# Side-chain substitutions in a minibinder against a Microbacterium FHA domain-containing protein

The starting design was a 66-residue minibinder, with five strands followed by a helix, that could not be placed reliably on its target, an FHA domain-containing protein from Microbacterium. All structures and binding changes described here were predicted computationally rather than observed.

Target sequence, possibly a single domain of the protein: MAEEPDDIDATRAAASVAPPAQRAAMYPEAPVIVVLTWDDGSRMAVYGRTLYGRNPSPEPGAVTVTVRDETLSLSKTHFEIGGDASGAWVLDRHSTNGTVLVRDGIRNPLTPGQATPLRAGDRLECGDRFASIGGGS

Starting design: NMPEWPEQLKAAKVEINGRTLLILVMRDRDGKEFYNVHDLDTGKVLAKGLTEAEADAFLAKLEAEQ

Predicted starting complex, target first:
């Protein structure tokens, strides 16, 4: 079985090998709900209900994301984002320092436990960290 | 004011033996790609920092455990 012949036509090599049963790269990309761009420039897409904080505990139906928090200004589970392609929301998880939604230059402290719709261009402030909201796919 | 790494390149949702997984493709500051696998049903991270081959093997193992 020649695996590397330098003169072999690429069209023949693929036909003789059974594809792996599970290929991580072959799955279709999940829809993006919103994109967070953090104060340090990092970007994080939201694909479903996600808990954010300095050390969020796992919950059924949600993904956890640890937010870098060198000043200890974030609660362990601080806020969550959820929704679908038709609309996203944010909810403060009864954080100690609160979560603020800045929209059109106006600071709106979130009511803990109450979901608030997100829009592209919003900014979330949580402790010493902040992130801007971009639209999904 | 350096961007926080790693960078998230893409994600896929996949169902294996009734489990809903989120597979994230990441890239670190050195340009190295790696895979993280999340179990969306429990919220736990099942695996972190996998190469593509390790991710393929991990998913195959989960399917076989059925």
């Amino acid at each position: 079985m020649a695996e590397e012949p330098d003169d072999i036509d690429a069209t023949r090599a693929a036909a003789s090998v059974a594809p792996p049963a599970q290929r991580a790269a072959m799955y279709p990309e999940a829809p993006v709900i919103v994109v967070l761009t953090w104060d340090d420039g990092s970007r994080m897409a939201v694909y479903g209900r996600t808990l954010y904080g300095r050390n969020p505990s796992p919950e059924p139906g949600a993904v956890t994301v640890t937010v870098r928090d060198e000043t200890l200004s974030l609660s362990k589970t601080h806020f969550e984002i959820g929704g679908d392609a038709s609309g996203a929301w944010v909810l403060d998880r009864h954080s100690t320092n609160g979560t603020v939604l800045v929209r059109d230059g106006i600071r709106n402290p979130l009511t803990p436990g109450q979901a608030t719709p997100l829009r592209a261009g919003d900014r979330l402030e949580c402790g010493d960290r902040f992130a801007s909201i971009g639209g999904g796919s | 004011n350096m961007p926080e790494w790693p960078e998230q390149l893409k994600a896929a949702k996949v169902e294996i033996n009734g489990r809903t997984l989120l597979i994230l493709v990441m890239r670190d500051r050195d340009g190295k790609e790696f895979y993280n696998v999340h179990d969306l049903d429990t919220g736990k991270v099942l695996a972190k920092g996998l190469t593509e081959a390790e991710a393929d093997a991990f998913l195959a193992k989960l399917e076989a455990e059925q």

Each variant was made from the best design available at that point, termed the parent. Substitutions always refer to the binder.

## 1. Q8M and D56E

Q8M made a first-strand residue nonpolar, and D56E lengthened an acidic side chain in the helix; neither original residue had assignable contacts. Predicted binding was weaker than the parent's. The variant also lacked a dependable placement, leaving the decline unexplained, and it was discarded.

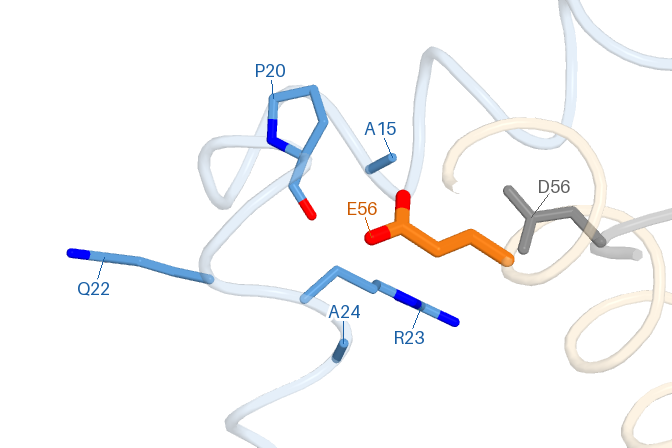
D56E with target A15, P20, Q22, R23 and A24; close-ups show the old side chain in gray, the new in orange and target residues in blue. Dashes in these pictures mark polar contacts in a single prediction; only those that persist from model to model count as bonds in the text.

## 2. K13I

K13I replaced a second-strand lysine, whose partners were undefined, with a β-branched hydrophobic residue. The computed affinity conferred by K13I trailed that of the parent. No clear binding mode emerged to suggest why, and lysine was retained.

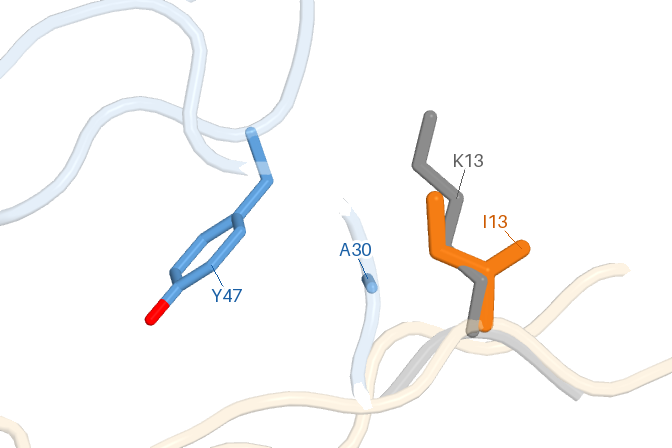
K13I with target A30 and Y47.

## 3. V14M and Y35V

V14M lengthened a second-strand side chain, while Y35V removed a ring from the fourth strand, both at positions without established contacts. The variant's affinity was estimated to be lower than the parent's. Its placement remained too uncertain to interpret, and neither substitution was kept.

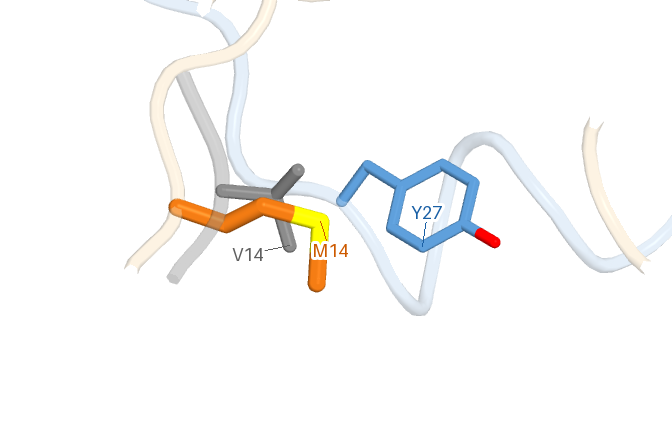
V14M with target Y27.

## 4. K13L and V14A

K13L and V14A removed a charge and shortened its neighbour in the second strand, where contacts were still unresolved. Per the model, the pair probably enhanced recognition of the target, and this variant became the parent.

The binder now adopted a defined position. L13 formed a backbone hydrogen bond with target P28 and packed against target A30 and Y47, while A14 rested on target Y27. Leucine may have suited this nonpolar patch while alanine let the strand approach closely, although their contributions could not be separated.

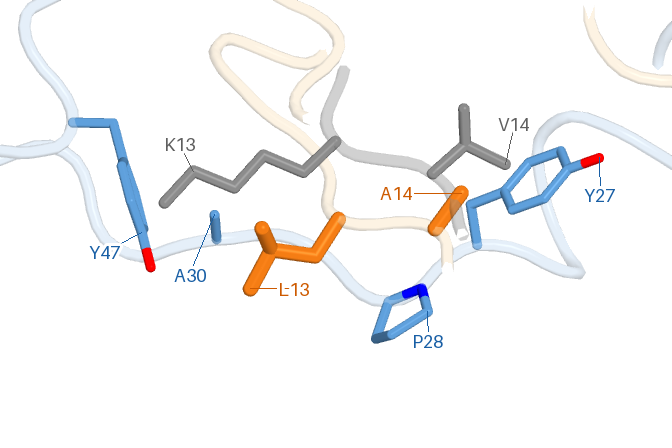
K13L and V14A with target Y27, P28, A30 and Y47.

## 5. L9K and K48Q

L9K added a charge at a loop residue that lay against target E29, and K48Q neutralized a fifth-strand lysine that grazed target T66. Against the parent, modelled binding was far weaker, and the pair was rejected. Although lysine might have attracted the glutamate, the variant lost its defined placement, so neither substitution could be singled out.

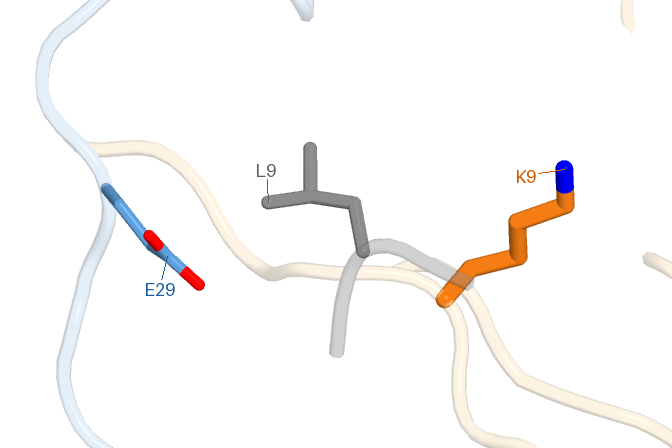
L9K with target E29.

## 6. A60E

A60E introduced an acid at a helix position that packed against target R23. The predicted affinity conferred by A60E roughly equalled that of the parent, which was retained. E60 made no persistent target contact, suggesting that the nearby arginine offered no stable salt bridge and that the alanine contact contributed little.

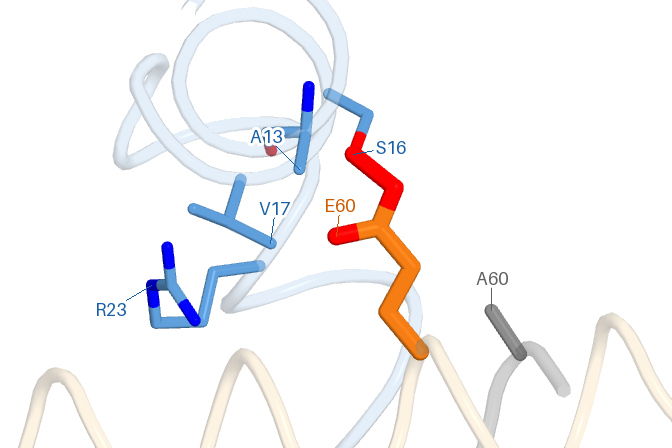
A60E with target A13, S16, V17 and R23.

## 7. E4K and L40H

E4K reversed the charge of a loop residue with no stable target partner. L40H altered another loop, where leucine packed against target Y47 and shared a backbone hydrogen bond with target G61. The variant's affinity was estimated to be far lower than the parent's, and it was discarded. No reliable complex remained, possibly because polar histidine replaced leucine poorly against the ring, though E4K may have contributed.

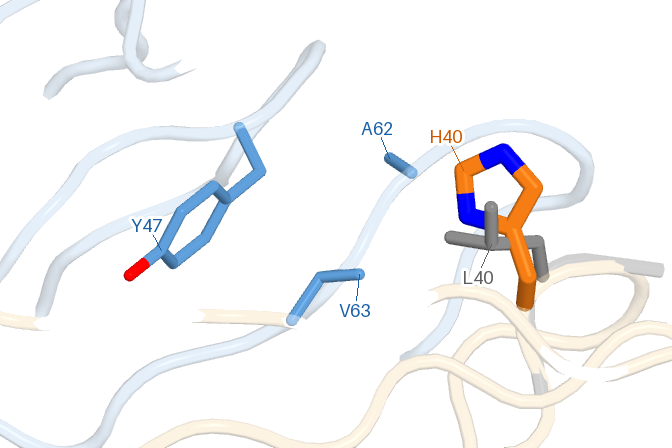
L40H with target Y47, A62 and V63.

## 8. L24F and L40T

L24F enlarged a third-strand residue that brushed target A45 and V63, while L40T shortened the leucine lying on target Y47. Per the model, the pair probably impaired recognition, so the parent stood. The binding mode again became uncertain; crowding by phenylalanine and loss of nonpolar surface at position 40 were both plausible causes.

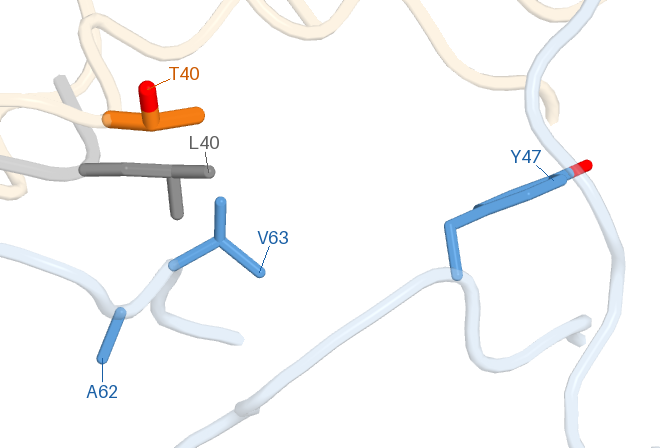
L40T with target Y47, A62 and V63.

## 9. P6Y and A12V

P6Y replaced a first-strand proline that had no lasting target contact. A12V enlarged a second-strand alanine that only skimmed target Y27, P28, E29 and A30. Predicted binding was far stronger than the parent's, and both substitutions were carried forward.

The binder shifted. Y6 packed against target M44, and its backbone hydrogen-bonded to target S42 and the backbone of target R43. V12 settled against target A24, Y27, P28 and E29. Binder E4 and W5 gained contacts with target R68 and D40, respectively, while binder L13, M26 and R27 lost theirs with target Y47, M44 and R43. Unlike proline, tyrosine has a backbone NH, which may have helped strand pairing, and valine probably filled space that alanine had left open.

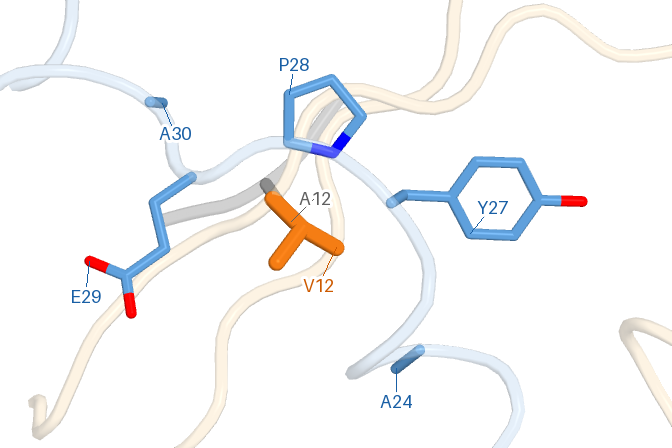
A12V with target A24, Y27, P28, E29 and A30.

## 10. E4W and G43Y

E4W replaced the loop glutamate now lying against target R68. G43Y added a ring at a fifth-strand glycine that lightly contacted target P58, E59, P60, A62 and T64. The computed affinity conferred by the pair fell far behind the parent's, and it was rejected. The binder could no longer be placed with confidence, perhaps because tyrosine crowded the target loop, although the effect of E4W was not isolated.

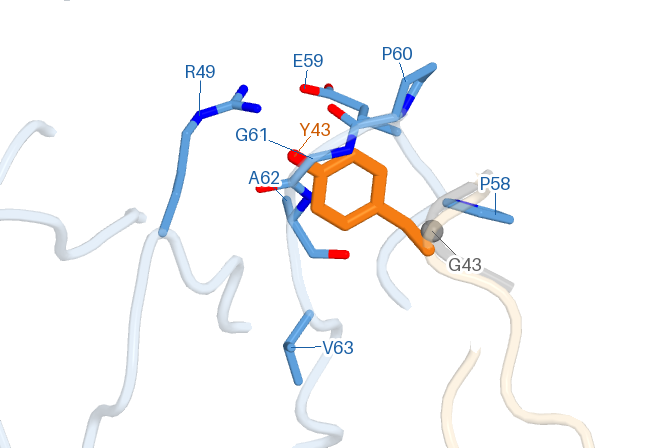
G43Y laid onto the parent's pose, with target R49, P58, E59, P60, G61, A62 and V63.

## 11. A11P and A14V

A11P and A14V both altered the second strand. A11 shared a backbone hydrogen bond with target A30 and touched target Y47, while A14 lay on target Y27. The variant's affinity was estimated to be far below the parent's, and both alanines were retained.

In a shifted complex, P11 kept the bond and packed against target A30 and Y47, but V14 had no stable partner. Binder V12 lost target P28 and E29, and binder Y6 lost its bond to target S42. Valine may have been too bulky at position 14, or proline may have distorted the strand.

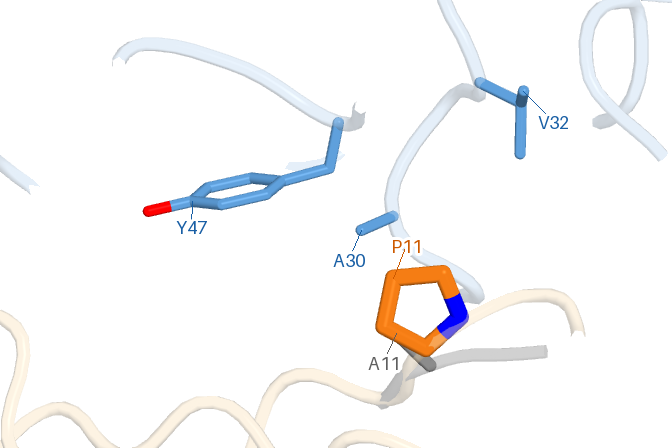
A11P, with the parent laid onto the new pose, beside target A30, V32 and Y47.

## 12. Y35M and G43M

Y35M replaced a fourth-strand tyrosine with no consistent target contact, and G43M extended the glycine bordering the target loop around P60. Per the model, the pair probably impaired recognition severely, and it was dropped. No dependable placement survived. As with G43Y, position 43 may have required glycine's size or flexibility, but both tests included a second substitution.

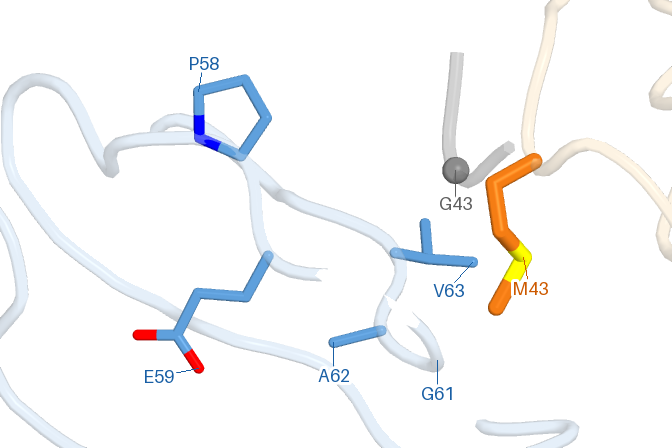
G43M with target P58, E59, G61, A62 and V63.

## 13. A11H

A11H placed an imidazole ring on the second-strand residue that bonded to target A30 and touched target Y47. Modelled binding was stronger than the parent's, and the variant became the new parent.

H11 preserved the backbone bond, added a hydrogen bond to the backbone of target A45, and packed against target A45, V46 and Y47. Binder Q8 also gained a backbone bond with target A45, and binder L9 and L40 packed against target R43 and Y47, respectively. Some contacts were lost, including hydrogen bonds from binder W5 and Y6 to target G41 and S42. Histidine probably suited this site by offering both a flat packing surface and a polar group for the target backbone.

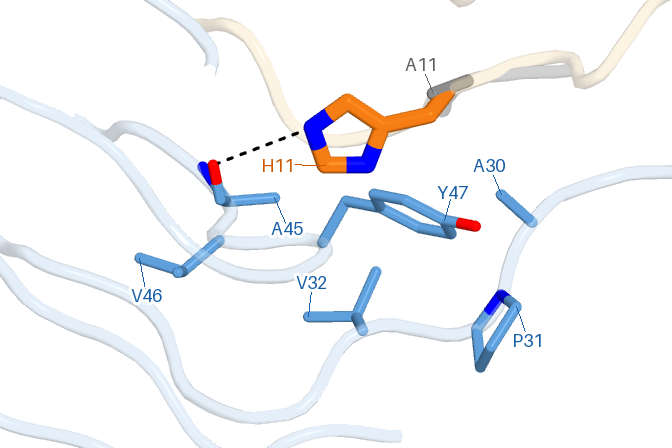
A11H with target A30, P31, V32, A45, V46 and Y47.

## 14. H11A and V12A

H11A removed the ring lying along target A45, V46 and Y47, and V12A trimmed the valine on target Y27. The predicted affinity conferred by the pair trailed the parent's by a wide margin, and it was discarded. No reliable binding mode remained. Because variant 9 had adopted one and differed only by having V12, that valine probably helped to seat the strand.

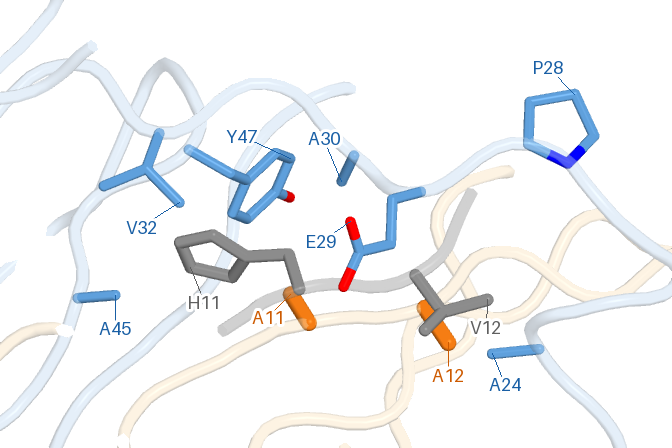
H11A and V12A with target A24, P28, E29, A30, V32, A45 and Y47.

## 15. Q8D and L59W

Q8D altered a first-strand residue whose backbone paired with target R43 and A45, while L59W enlarged a helix leucine resting on target R23 and A24. The variant's affinity was estimated to be far lower than the parent's, and neither substitution was kept.

D8 still hydrogen-bonded to both partners, but paired backbone to backbone only with target R43, and W59 lay on target Y27. Binder D56 gained a salt bridge with target R23, whereas binder E7 and K10 lost theirs with target R43 and E29. Losses along the strands may have outweighed gains at the helix, with either substitution responsible.

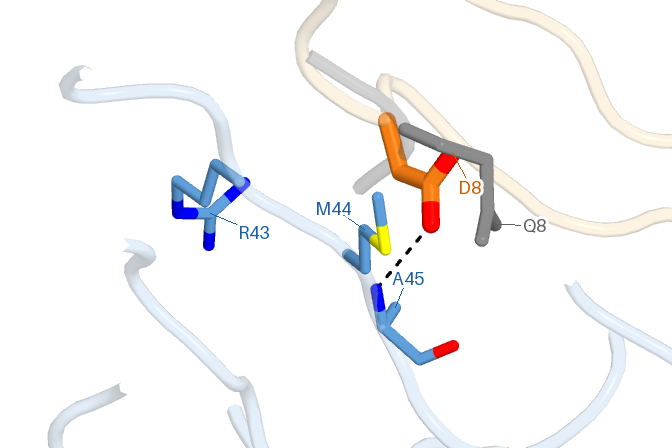
Q8D with target R43, M44 and A45.

## 16. T42M

T42M lengthened a loop residue in glancing contact with target P58, E59 and P60. Per the model, it probably impaired recognition, so threonine stayed. M42 merely brushed target E59 and P60. Despite gains by binder Y6 and V12, binder K44 lost its packing against target P58, and binder E52 its hydrogen bond to target Q22. Methionine apparently found no pocket to occupy.

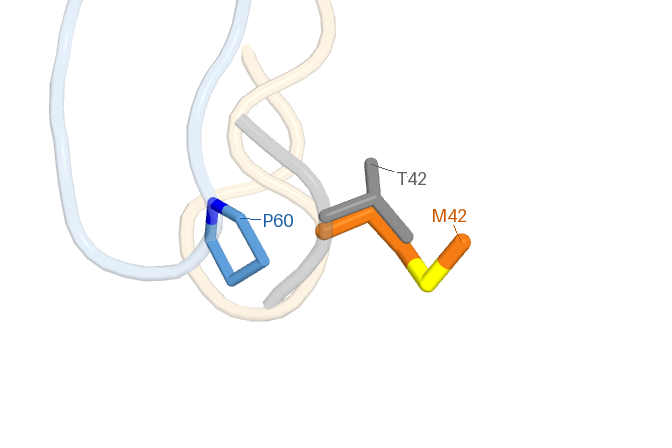
T42M with target P60.

## 17. L40S

L40S put a small polar residue in place of the loop leucine that contacted target Y47 and bonded to the backbone of target G61. Relative to the parent, predicted binding was weaker, and leucine was retained. S40 lost both interactions and only grazed target G61 and A62. This single substitution supported the inference from L40H and L40T that the site preferred a sizeable nonpolar side chain.

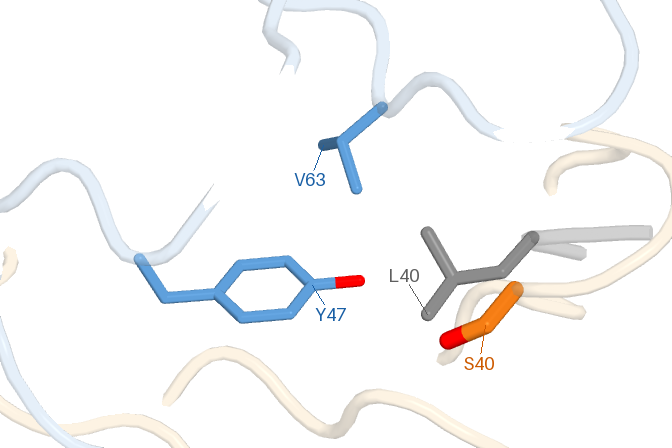
L40S with target Y47 and V63.

## 18. H11P and K48E

H11P replaced the histidine engaging target A30, A45, V46 and Y47, and K48E reversed a fifth-strand charge with no persistent target partner. The computed affinity conferred by the pair trailed that of the parent, which was kept.

P11 maintained the backbone bond to target A30 and packed against target A30 and V32, but lost histidine's other contacts. Binder Q8 exchanged its backbone pairing with target A45 for other contacts there. A looser hold on this target strand was a likely cause, although K48E could not be excluded.

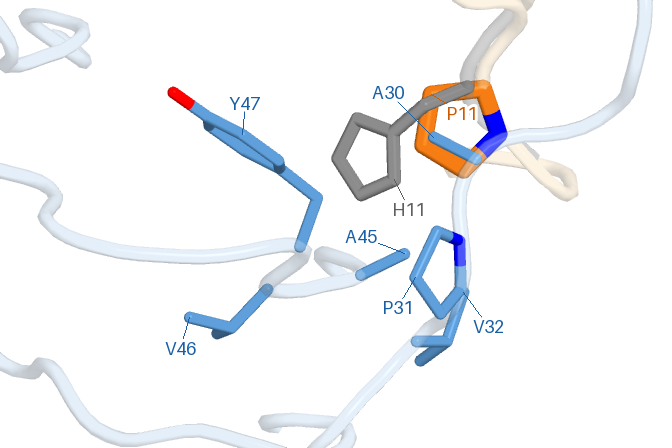
H11P with target A30, P31, V32, A45, V46 and Y47.

## The final design and the target's preferences

Variant 13 was the best design overall. It carried P6Y, A11H, A12V, K13L and V14A, had a confidently modelled interface, and was predicted to bind far more strongly than the starting design.

Final sequence: NMPEWYEQLKHVLAEINGRTLLILVMRDRDGKEFYNVHDLDTGKVLAKGLTEAEADAFLAKLEAEQ

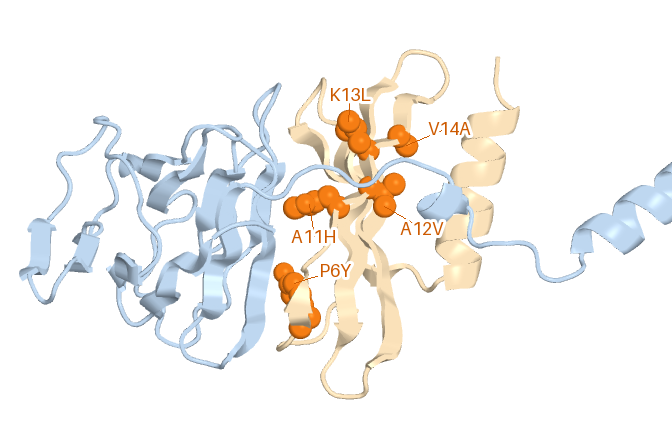
The final complex, with the target in pale blue, the binder in pale orange and side chains differing from the start as orange spheres.

The predictions favored a binder whose first two strands made backbone hydrogen bonds to the target, from position 8 to target R43 and A45, and from positions 11 and 13 to target A30 and P28. The preferred side chains were a hydrogen-bonding ring at 11, a compact hydrophobic residue at 12 against target Y27, and leucine at 40 against target Y47. Tyrosine at 6, leucine at 13 and alanine at 14 were also favored, though only within paired substitutions. Around this core, binder E7, K10 and E63 formed modelled salt bridges with target R43, E29 and R23, and binder L59 packed against the target helix.

The predictions disfavored polar replacements at binder position 40 and methionine at 42. On the less direct evidence of paired substitutions, they also argued against proline at 11, residues larger than alanine at 14, bulky replacements for glycine at 43, and changes that sacrificed the salt bridges beside the paired strands.